# Substitutions in a nanobody against an ASCH domain

A surface that mixes nonpolar and charged side chains poses a chemical problem: a binder must cover the greasy groups without stripping water from charges it cannot pair. This site, on an ASCH domain-containing protein from Corynebacterium, set phenylalanines and prolines among acidic and basic residues.

Target sequence: MPNLSIGEYAFPGPLRDQLVAAIVAGEKTSTSSLVAEYVDSPLPKIGDREIVVDSNNQHVCITCVTNVSVVQFANVPLSHALAEGEGFRTVADWAAEHRDFWQSREFQESLPQPISITDHTEVVCVSFVVSHIF

Starting nanobody: EVQLVESGGGLVQPGGSLRLSCAASDYLDRFSYAGWYRQAPGKGREFVAAIDSGGSTDYADSVKGRFTISRDNSKNTVYLQMNSLRAEDTAVYYCAAAEHPYYPGGYWGQGTQVTVSS

Predicted complex (target, then binder):
């Protein structure tokens, strides 16, 4: 356990607690990131584990990656959007929310270089399961 | 760079009230989410209250009915009204805000001490 990374799903508060509960319940089995976030690190891979924390930074569960795919933003599958566990019913709703996030100043400033979010932007789609509950 | 500065902490007796303020150095309406968190000595940080840009609020169970979060975009300030204070509310209280709640980092203040003791 000491070498596992920490999984922080959203800013601590209601959304984090909602997402973390959805992970524990098996309702959220996917998450999204951008290839641009992985400048000096490898992409996620099958078998990667992380410790999911709640809004009080308590360890809640461990997840294990079961699938990783890189797709263009325009090609994110509906199944991935549904598995985000946030109640998205369409890819369009998923895309609108993630475009807002990825275009935010906070997110752009966290990148090594600013990027444009276009239909061709490469999205890392990760699927996972809960392997342990604390 | 965005700065959040808390004020209004202090020493108060059980049953008393305090109002915390969090002044933002940028327009508060750019933040979709703002909240209050606290950390007691020897414990981890815990969620206290949140308010989104639409005014929807959420509270930790331990403070429901006693604490009220609000925001005033014209003053770029988020408030936490704390009533019926108890010894277990003693902590450093932190203000935090995020433009989009998916981002786990956000912006954090330096904290203000609240001490509830007789």
């Amino acid at each position: 356990m000491p070498n596992l990374s920490i999984g922080e799903y959203a800013f601590p508060g209601p959304l984090r607690d909602q997402l973390v509960a959805a992970i524990v319940a098996g309702e959220k089995t996917s998450t999204s990131s951008l290839v641009a976030e992985y400048v000096d690190s490898p992409l996620p891979k099958i078998g990667d584990r992380e410790i999911v924390v709640d809004s009080n930074n308590q360890h809640v569960c461990i997840t294990c990656v079961t699938n990783v795919s890189v797709v263009q933003f325009a090609n994110v599958p509906l199944s991935h959007a549904l598995a985000e566990g946030e109640g998205f019913r369409t890819v369009a709703d998923w895309a609108a929310e993630h475009r807002d996030f990825w275009q935010s100043r906070e997110f752009q400033e966290s990148l090594p270089q600013p990027i444009s979010i276009t239909d061709h932007t490469e999205v890392v789609c990760v699927s996972f399961v809960v392997s342990h509950i604390f | 760079e965005v700065q959040l500065v808390e004020s209004g902490g202090g020493l108060v007796q059980p049953g008393g009230s305090l109002r915390l303020s969090c002044a933002a150095s940028d327009y508060l309406d750019r933040f979709s989410y703002a909240g209050w968190y606290r950390q007691a000595p020897g414990k981890g940080r815990e969620f206290v209250a949140a308010i989104d840009s639409g005014g929807s609020t959420d509270y930790a169970d331990s403070v429901k009915g006693r604490f009220t979060i609000s925001r005033d975009n014209s003053k770029n300030t988020v408030y936490l009204q704390m009533n019926s204070l108890r010894a277990e509310d003693t902590a450093v209280y932190y203000c935090a805000a995020a433009e989009h709640p998916y981002y786990p980092g956000g912006y954090w203040g330096q904290g203000t001490q609240v001490t509830v003791s007789s």

Numbering is sequential along each chain and follows no antibody scheme. All structures and binding changes here were predicted by computation, and none was measured. Each variant was made from, and compared with, the best design so far, called the working design.

## D to N at position 58

Binder D58, in CDR2, lay against target P14. With asparagine, predicted affinity was higher, and the variant became the working design. N58 kept the contact, although binder W108 lost target P12. A neutral amide may be easier than a carboxylate to place beside a nonpolar ring.

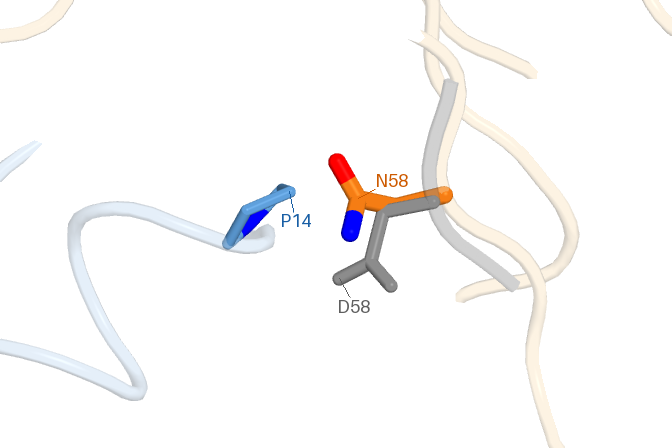
D to N at position 58 beside target P14, with the old side chain gray, the new one orange and target residues blue. Each close-up shows one of several predicted models, with close polar atoms joined by dashes; a bond that most other predictions lack is treated as absent in the text.

## Y to N at position 103

Binder Y103, in CDR3, touched target F101, E106, F107 and S110. Asparagine brought a large predicted loss, and the complex could not be modelled reliably. A small amide probably could not replace the ring's broad surface.

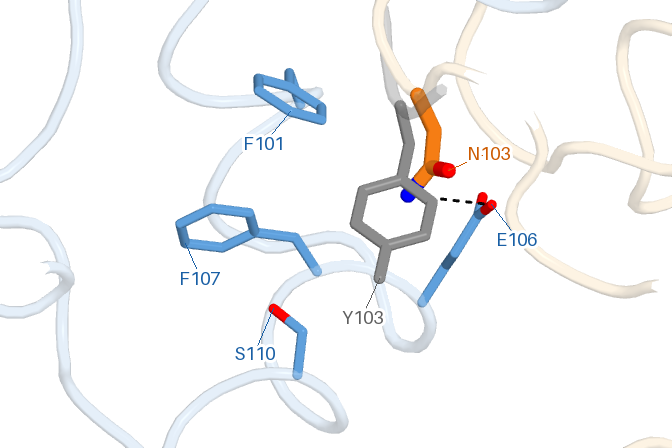
Y to N at position 103, with target F101, E106, F107 and S110.

## Y to N at position 103 and P to S at position 104

The same substitution was paired with a change at binder P104, which touched target E8. The pair ranked far worse. N103 hydrogen-bonded to target S104, E106 and the F11 backbone but lost target F107 and S110, while the new serine reached target E8 and A10. Polar bonds apparently did not make up for the ring.

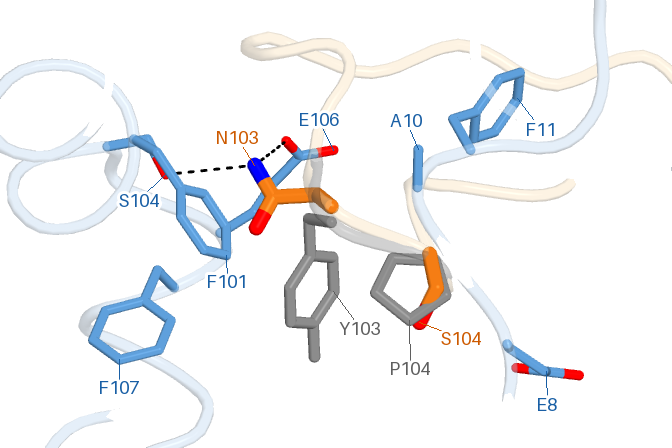
Y to N at position 103 and P to S at position 104, with target E8, A10, F11, F101, S104, E106 and F107.

## R to D at position 30 and Y to F at position 103

Binder R30, in CDR1, rested against target R105 despite their like charges, and Y103 covered the patch around target F101. Predicted affinity fell sharply. F103 retained tyrosine's partners, but D30 made no lasting contact, and the salt bridge from binder D26 to target R105 disappeared. Reversing the charge thus created no new pair, though either substitution could have caused the loss.

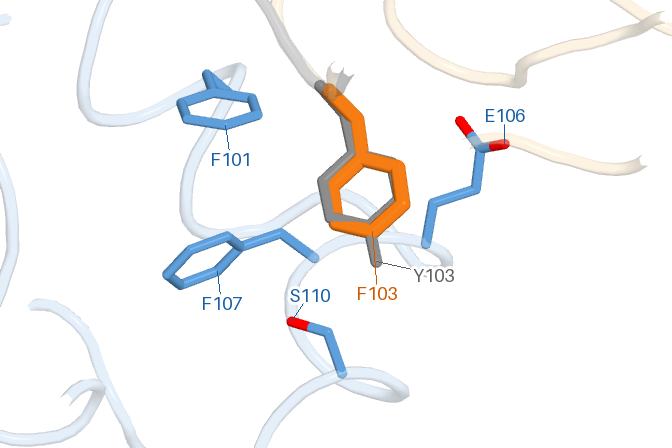
Y to F at position 103, with target F101, E106, F107 and S110.

## A to H at position 98

Binder A98, in CDR3, sat against target F11. Histidine was computed to be strongly unfavorable. No dependable binding arrangement emerged; the larger ring may have crowded a close fit.

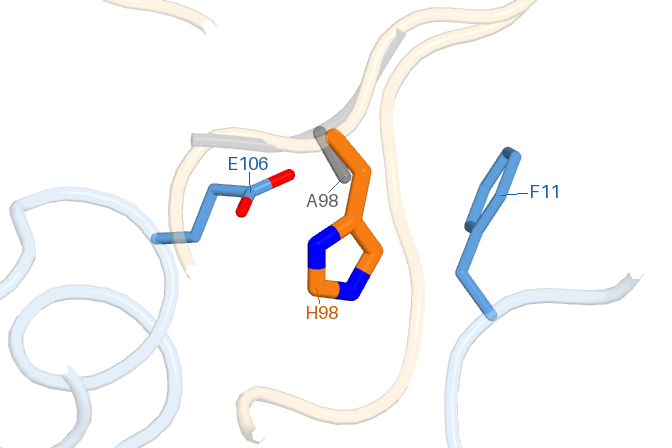
A to H at position 98, overlaid on the earlier design's pose, with target F11 and E106.

## A to K at position 98 and Y to N at position 102

While binder A98 touched target F11, binder Y102 in CDR3 contacted target L15, E86, E97, H98 and F101 and hydrogen-bonded to E86. The variant ranked much worse, and its placement was uncertain. Either a long, charged chain beside F11 or the loss of the tyrosine could have been responsible.

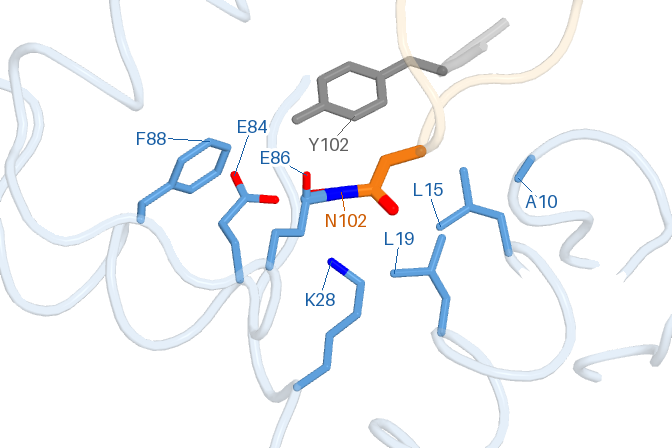
Y to N at position 102, with target residues including L15, E86 and F88.

## A to V at position 34

Binder A34, in CDR1, had no lasting contact with the target. Predicted affinity was essentially unchanged, and the working design stood. Valine also stayed off the interface, which probably explains the tolerance, although binder E46 gained a contact with target N56.

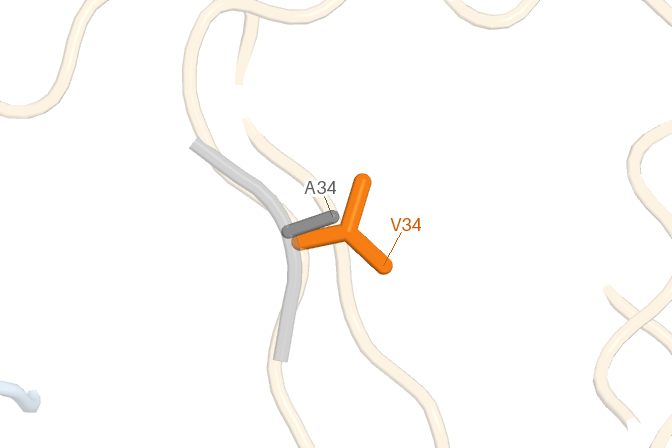
A to V at position 34, with no target residue near enough to draw.

## A to R at position 50 and Y to F at position 102

Binder A50, in CDR2, touched target P14, and Y102 hydrogen-bonded to target E86. The pair was expected to reduce affinity greatly, and no reliable complex was obtained. Arginine added bulk and charge beside a proline, while phenylalanine lacked the bonding hydroxyl; their effects could not be separated.

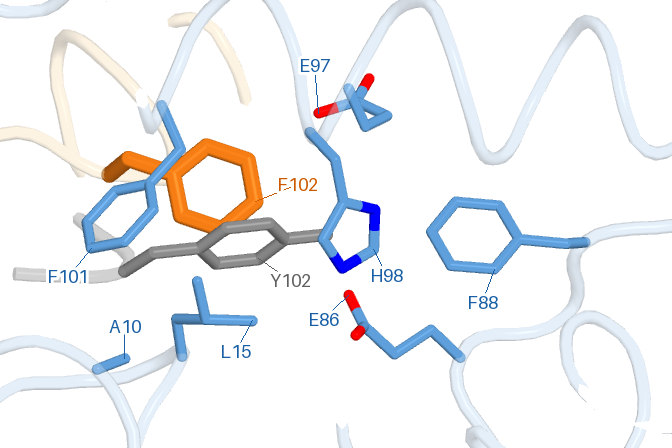
Y to F at position 102, with target residues including L15, E86, H98 and F101.

## Y to G at position 102 and Y to T at position 107

Binder Y102 lay between target L15 and F101, while Y107, also in CDR3, touched target E106 and hydrogen-bonded to target E109. A large predicted loss followed, with no trustworthy structure. Both rings were gone, and glycine may also have loosened the loop.

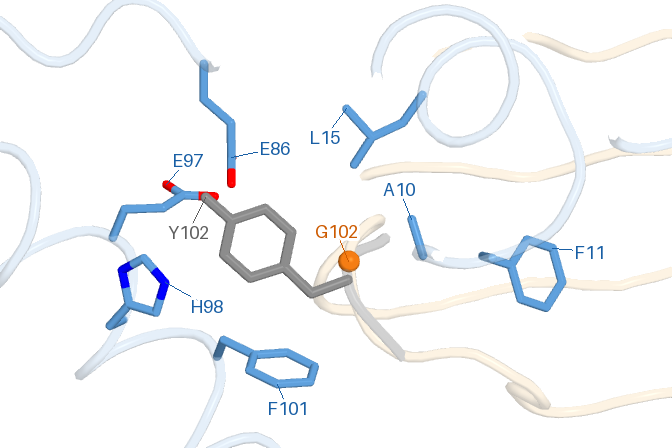
Y to G at position 102, with target residues including L15, E86, H98 and F101.

## P to V at position 101 and Y to L at position 102

Binder P101 touched target L15 and made a backbone hydrogen bond with target F11, next to the widely connected Y102. Predicted affinity was much lower. V101 preserved both interactions, but L102 reached only target E97 and F101, and binder H100 lost its hydrogen bond to E97. This suggested that leucine was an incomplete replacement, though losing proline's rigidity may have contributed.

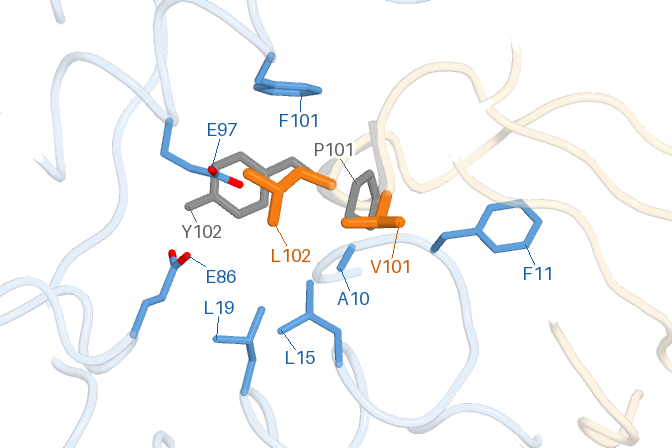
Y to L at position 102 and P to V at position 101, with target residues including F11, L15, E97 and F101.

## P to S at position 104 and Y to L at position 107

Binder P104 touched target E8, and Y107 met target E106 and E109. The result was a predicted gain, and both substitutions entered the working design. Serine contacted target E8 and A10, whereas leucine only grazed target F11. Elsewhere, binder E46 met target N56 and binder W108 regained target P12. The loop may have settled more comfortably, but neither substitution could be credited alone.

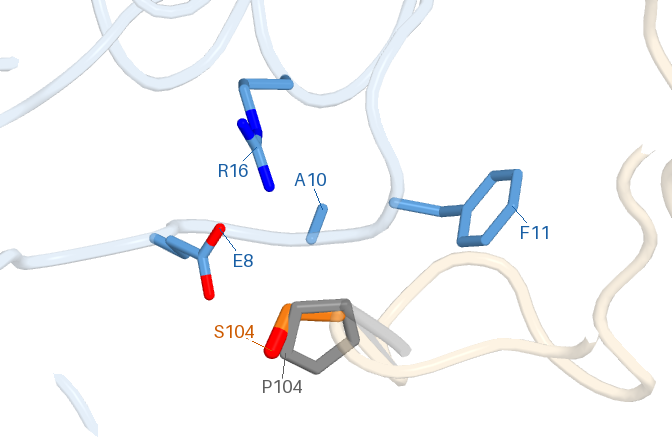
P to S at position 104, with target E8, A10, F11 and R16.

## Y to K at position 33 and Y to I at position 102

Binder Y33, in CDR1, covered target F11 and P14 and hydrogen-bonded to the target P12 backbone; Y102 bonded to target E86. The variant ranked far worse and could not be positioned with confidence. Each replacement removed both a ring and a hydroxyl, so either may have been damaging.

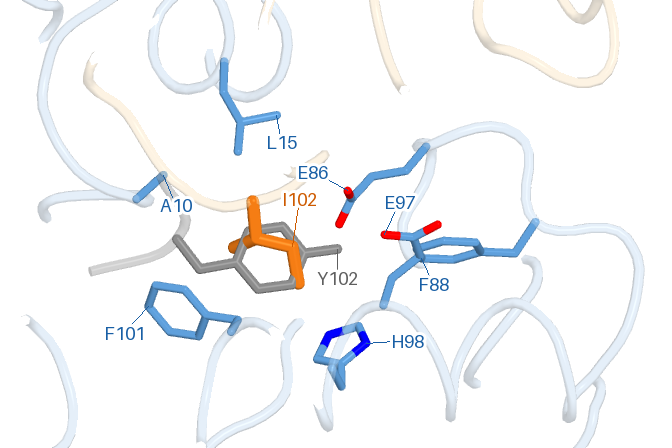
Y to I at position 102, with target residues including L15, E86, H98 and F101.

## E to Q at position 99 and Y to S at position 103

Binder E99, in CDR3, hydrogen-bonded to the target R105 backbone and, through its own backbone, to the like-charged target E106. Y103 touched target F101, E106 and S110. The pair was computed to be very unfavorable, leaving the binding arrangement unresolved. Any relief of charge repulsion may have been outweighed by losing the ring.

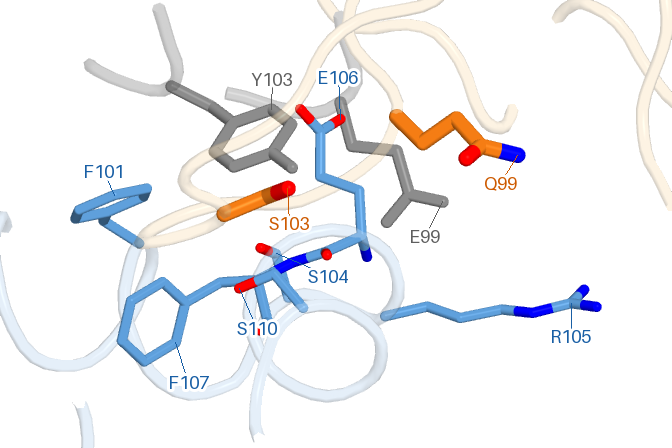
Y to S at position 103 and E to Q at position 99, overlaid on the earlier design's pose, with target residues including F101, R105, E106 and S110.

## A to F at position 50 and A to H at position 98

Binder A50 and A98 touched target P14 and F11, respectively. Predicted affinity was lower. Both new rings kept those partners, but binder Y33 lost its contacts with target F11, P12 and P14, perhaps displaced by the added bulk. The contacts did not explain why the loss was milder than with H98 alone on the earlier working design.

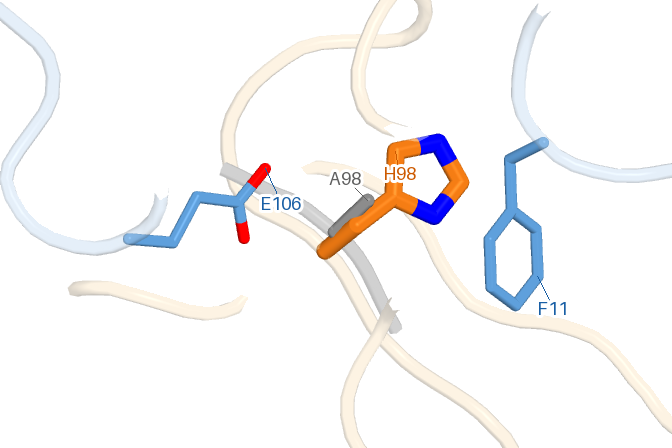
A to H at position 98, with target F11 and E106.

## A to V at position 96

Binder A96, at the base of CDR3, also touched target F11. Valine was expected to reduce affinity severely, and no convincing complex formed in the model. Even two more methyl groups seemed too much for this space.

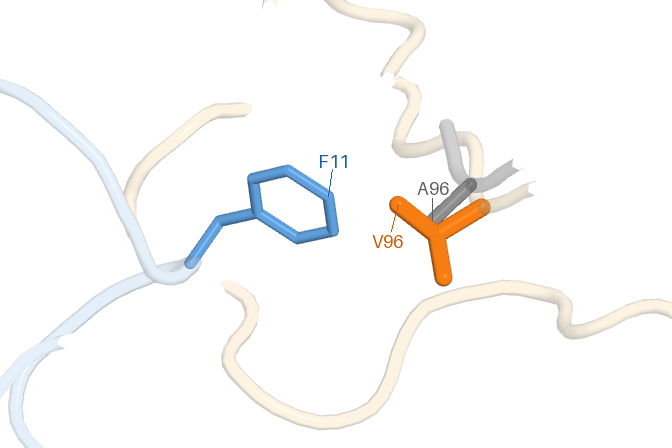
A to V at position 96, with target F11.

## A to E at position 96 and H to N at position 100

Binder A96 adjoined target F11, while H100 in CDR3 touched target E97, D100 and F101 and hydrogen-bonded to E97. The predicted loss was large and the structure unreliable. Glutamate presumably brought unwelcome size and charge to F11, which left the effect of asparagine unknown.

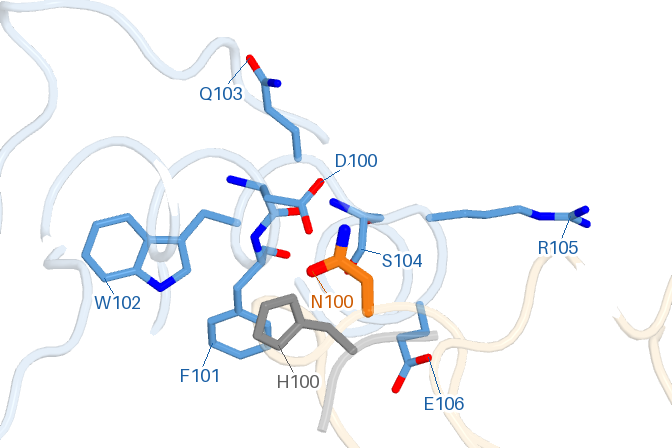
H to N at position 100, overlaid on the earlier design's pose, with target residues including D100, F101 and E106.

## A to S at position 97 and E to H at position 99

Binder A97, in CDR3, only brushed target F11, and E99 bonded to target R105 and E106. The variant ranked much worse, without a dependable placement. Histidine may have disrupted those bonds, but an effect of serine could not be excluded.

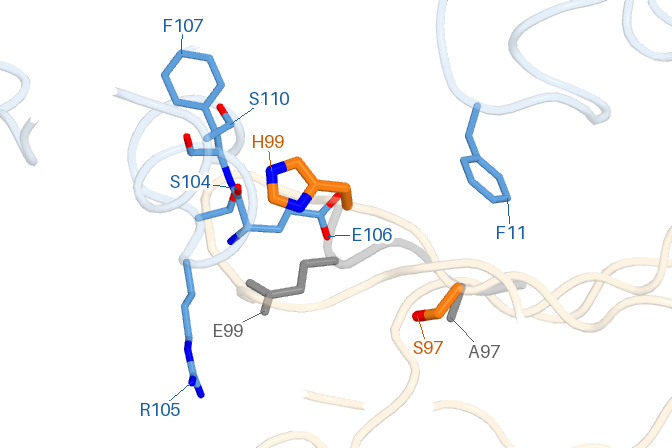
E to H at position 99 and A to S at position 97, overlaid on the earlier design's pose, with target residues including F11, R105 and E106.

## Y to F at position 102 and G to S at position 106

Binder Y102 bonded to target E86, and G106 in CDR3 lay at the edge of target F11. Predicted affinity dropped steeply, and the binding geometry was uncertain. The missing hydroxyl was again a plausible cause, although serine could also have strained the loop.

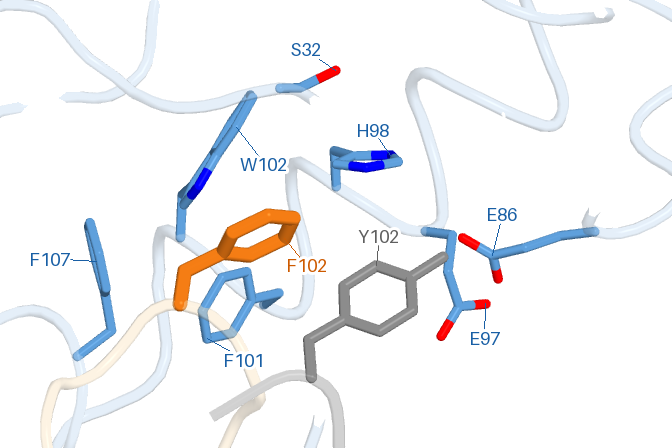
Y to F at position 102, overlaid on the earlier design's pose, with target residues including E86, E97, H98 and F101.

## The resulting design

The best design carried D to N at position 58, P to S at position 104 and Y to L at position 107. It ranked far better than the start, with moderate confidence in its predicted interface.

Final sequence: EVQLVESGGGLVQPGGSLRLSCAASDYLDRFSYAGWYRQAPGKGREFVAAIDSGGSTNYADSVKGRFTISRDNSKNTVYLQMNSLRAEDTAVYYCAAAEHPYYSGGLWGQGTQVTVSS

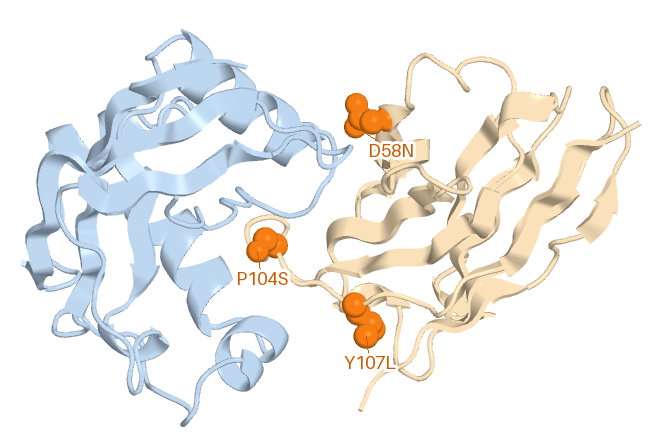
The whole final complex, with the target pale blue, the binder pale orange and side chains that differ from the start as orange spheres.

## What the target asks of a binder

The predictions favored surrounding target F11 to P14 with aromatic binder residues Y33, Y37, F47 and W108, while keeping small alanines at 96, 98 and probably 50. Larger or charged residues at those three positions always accompanied predicted losses.

Against the helical part of the site, they favored binder Y103 over small polar residues, and Y102 for its broad contact and hydrogen bond to target E86. Every variant lacking Y102 ranked far worse, though each carried a second substitution. Similarly paired evidence supported retaining binder E99, H100 and P101.

The predicted gains came from lightly engaged positions: a neutral amide at 58, and serine at 104 together with leucine at 107. The predictions thus favored adjusting the margins while avoiding crowding at target F11 or removing the central tyrosines.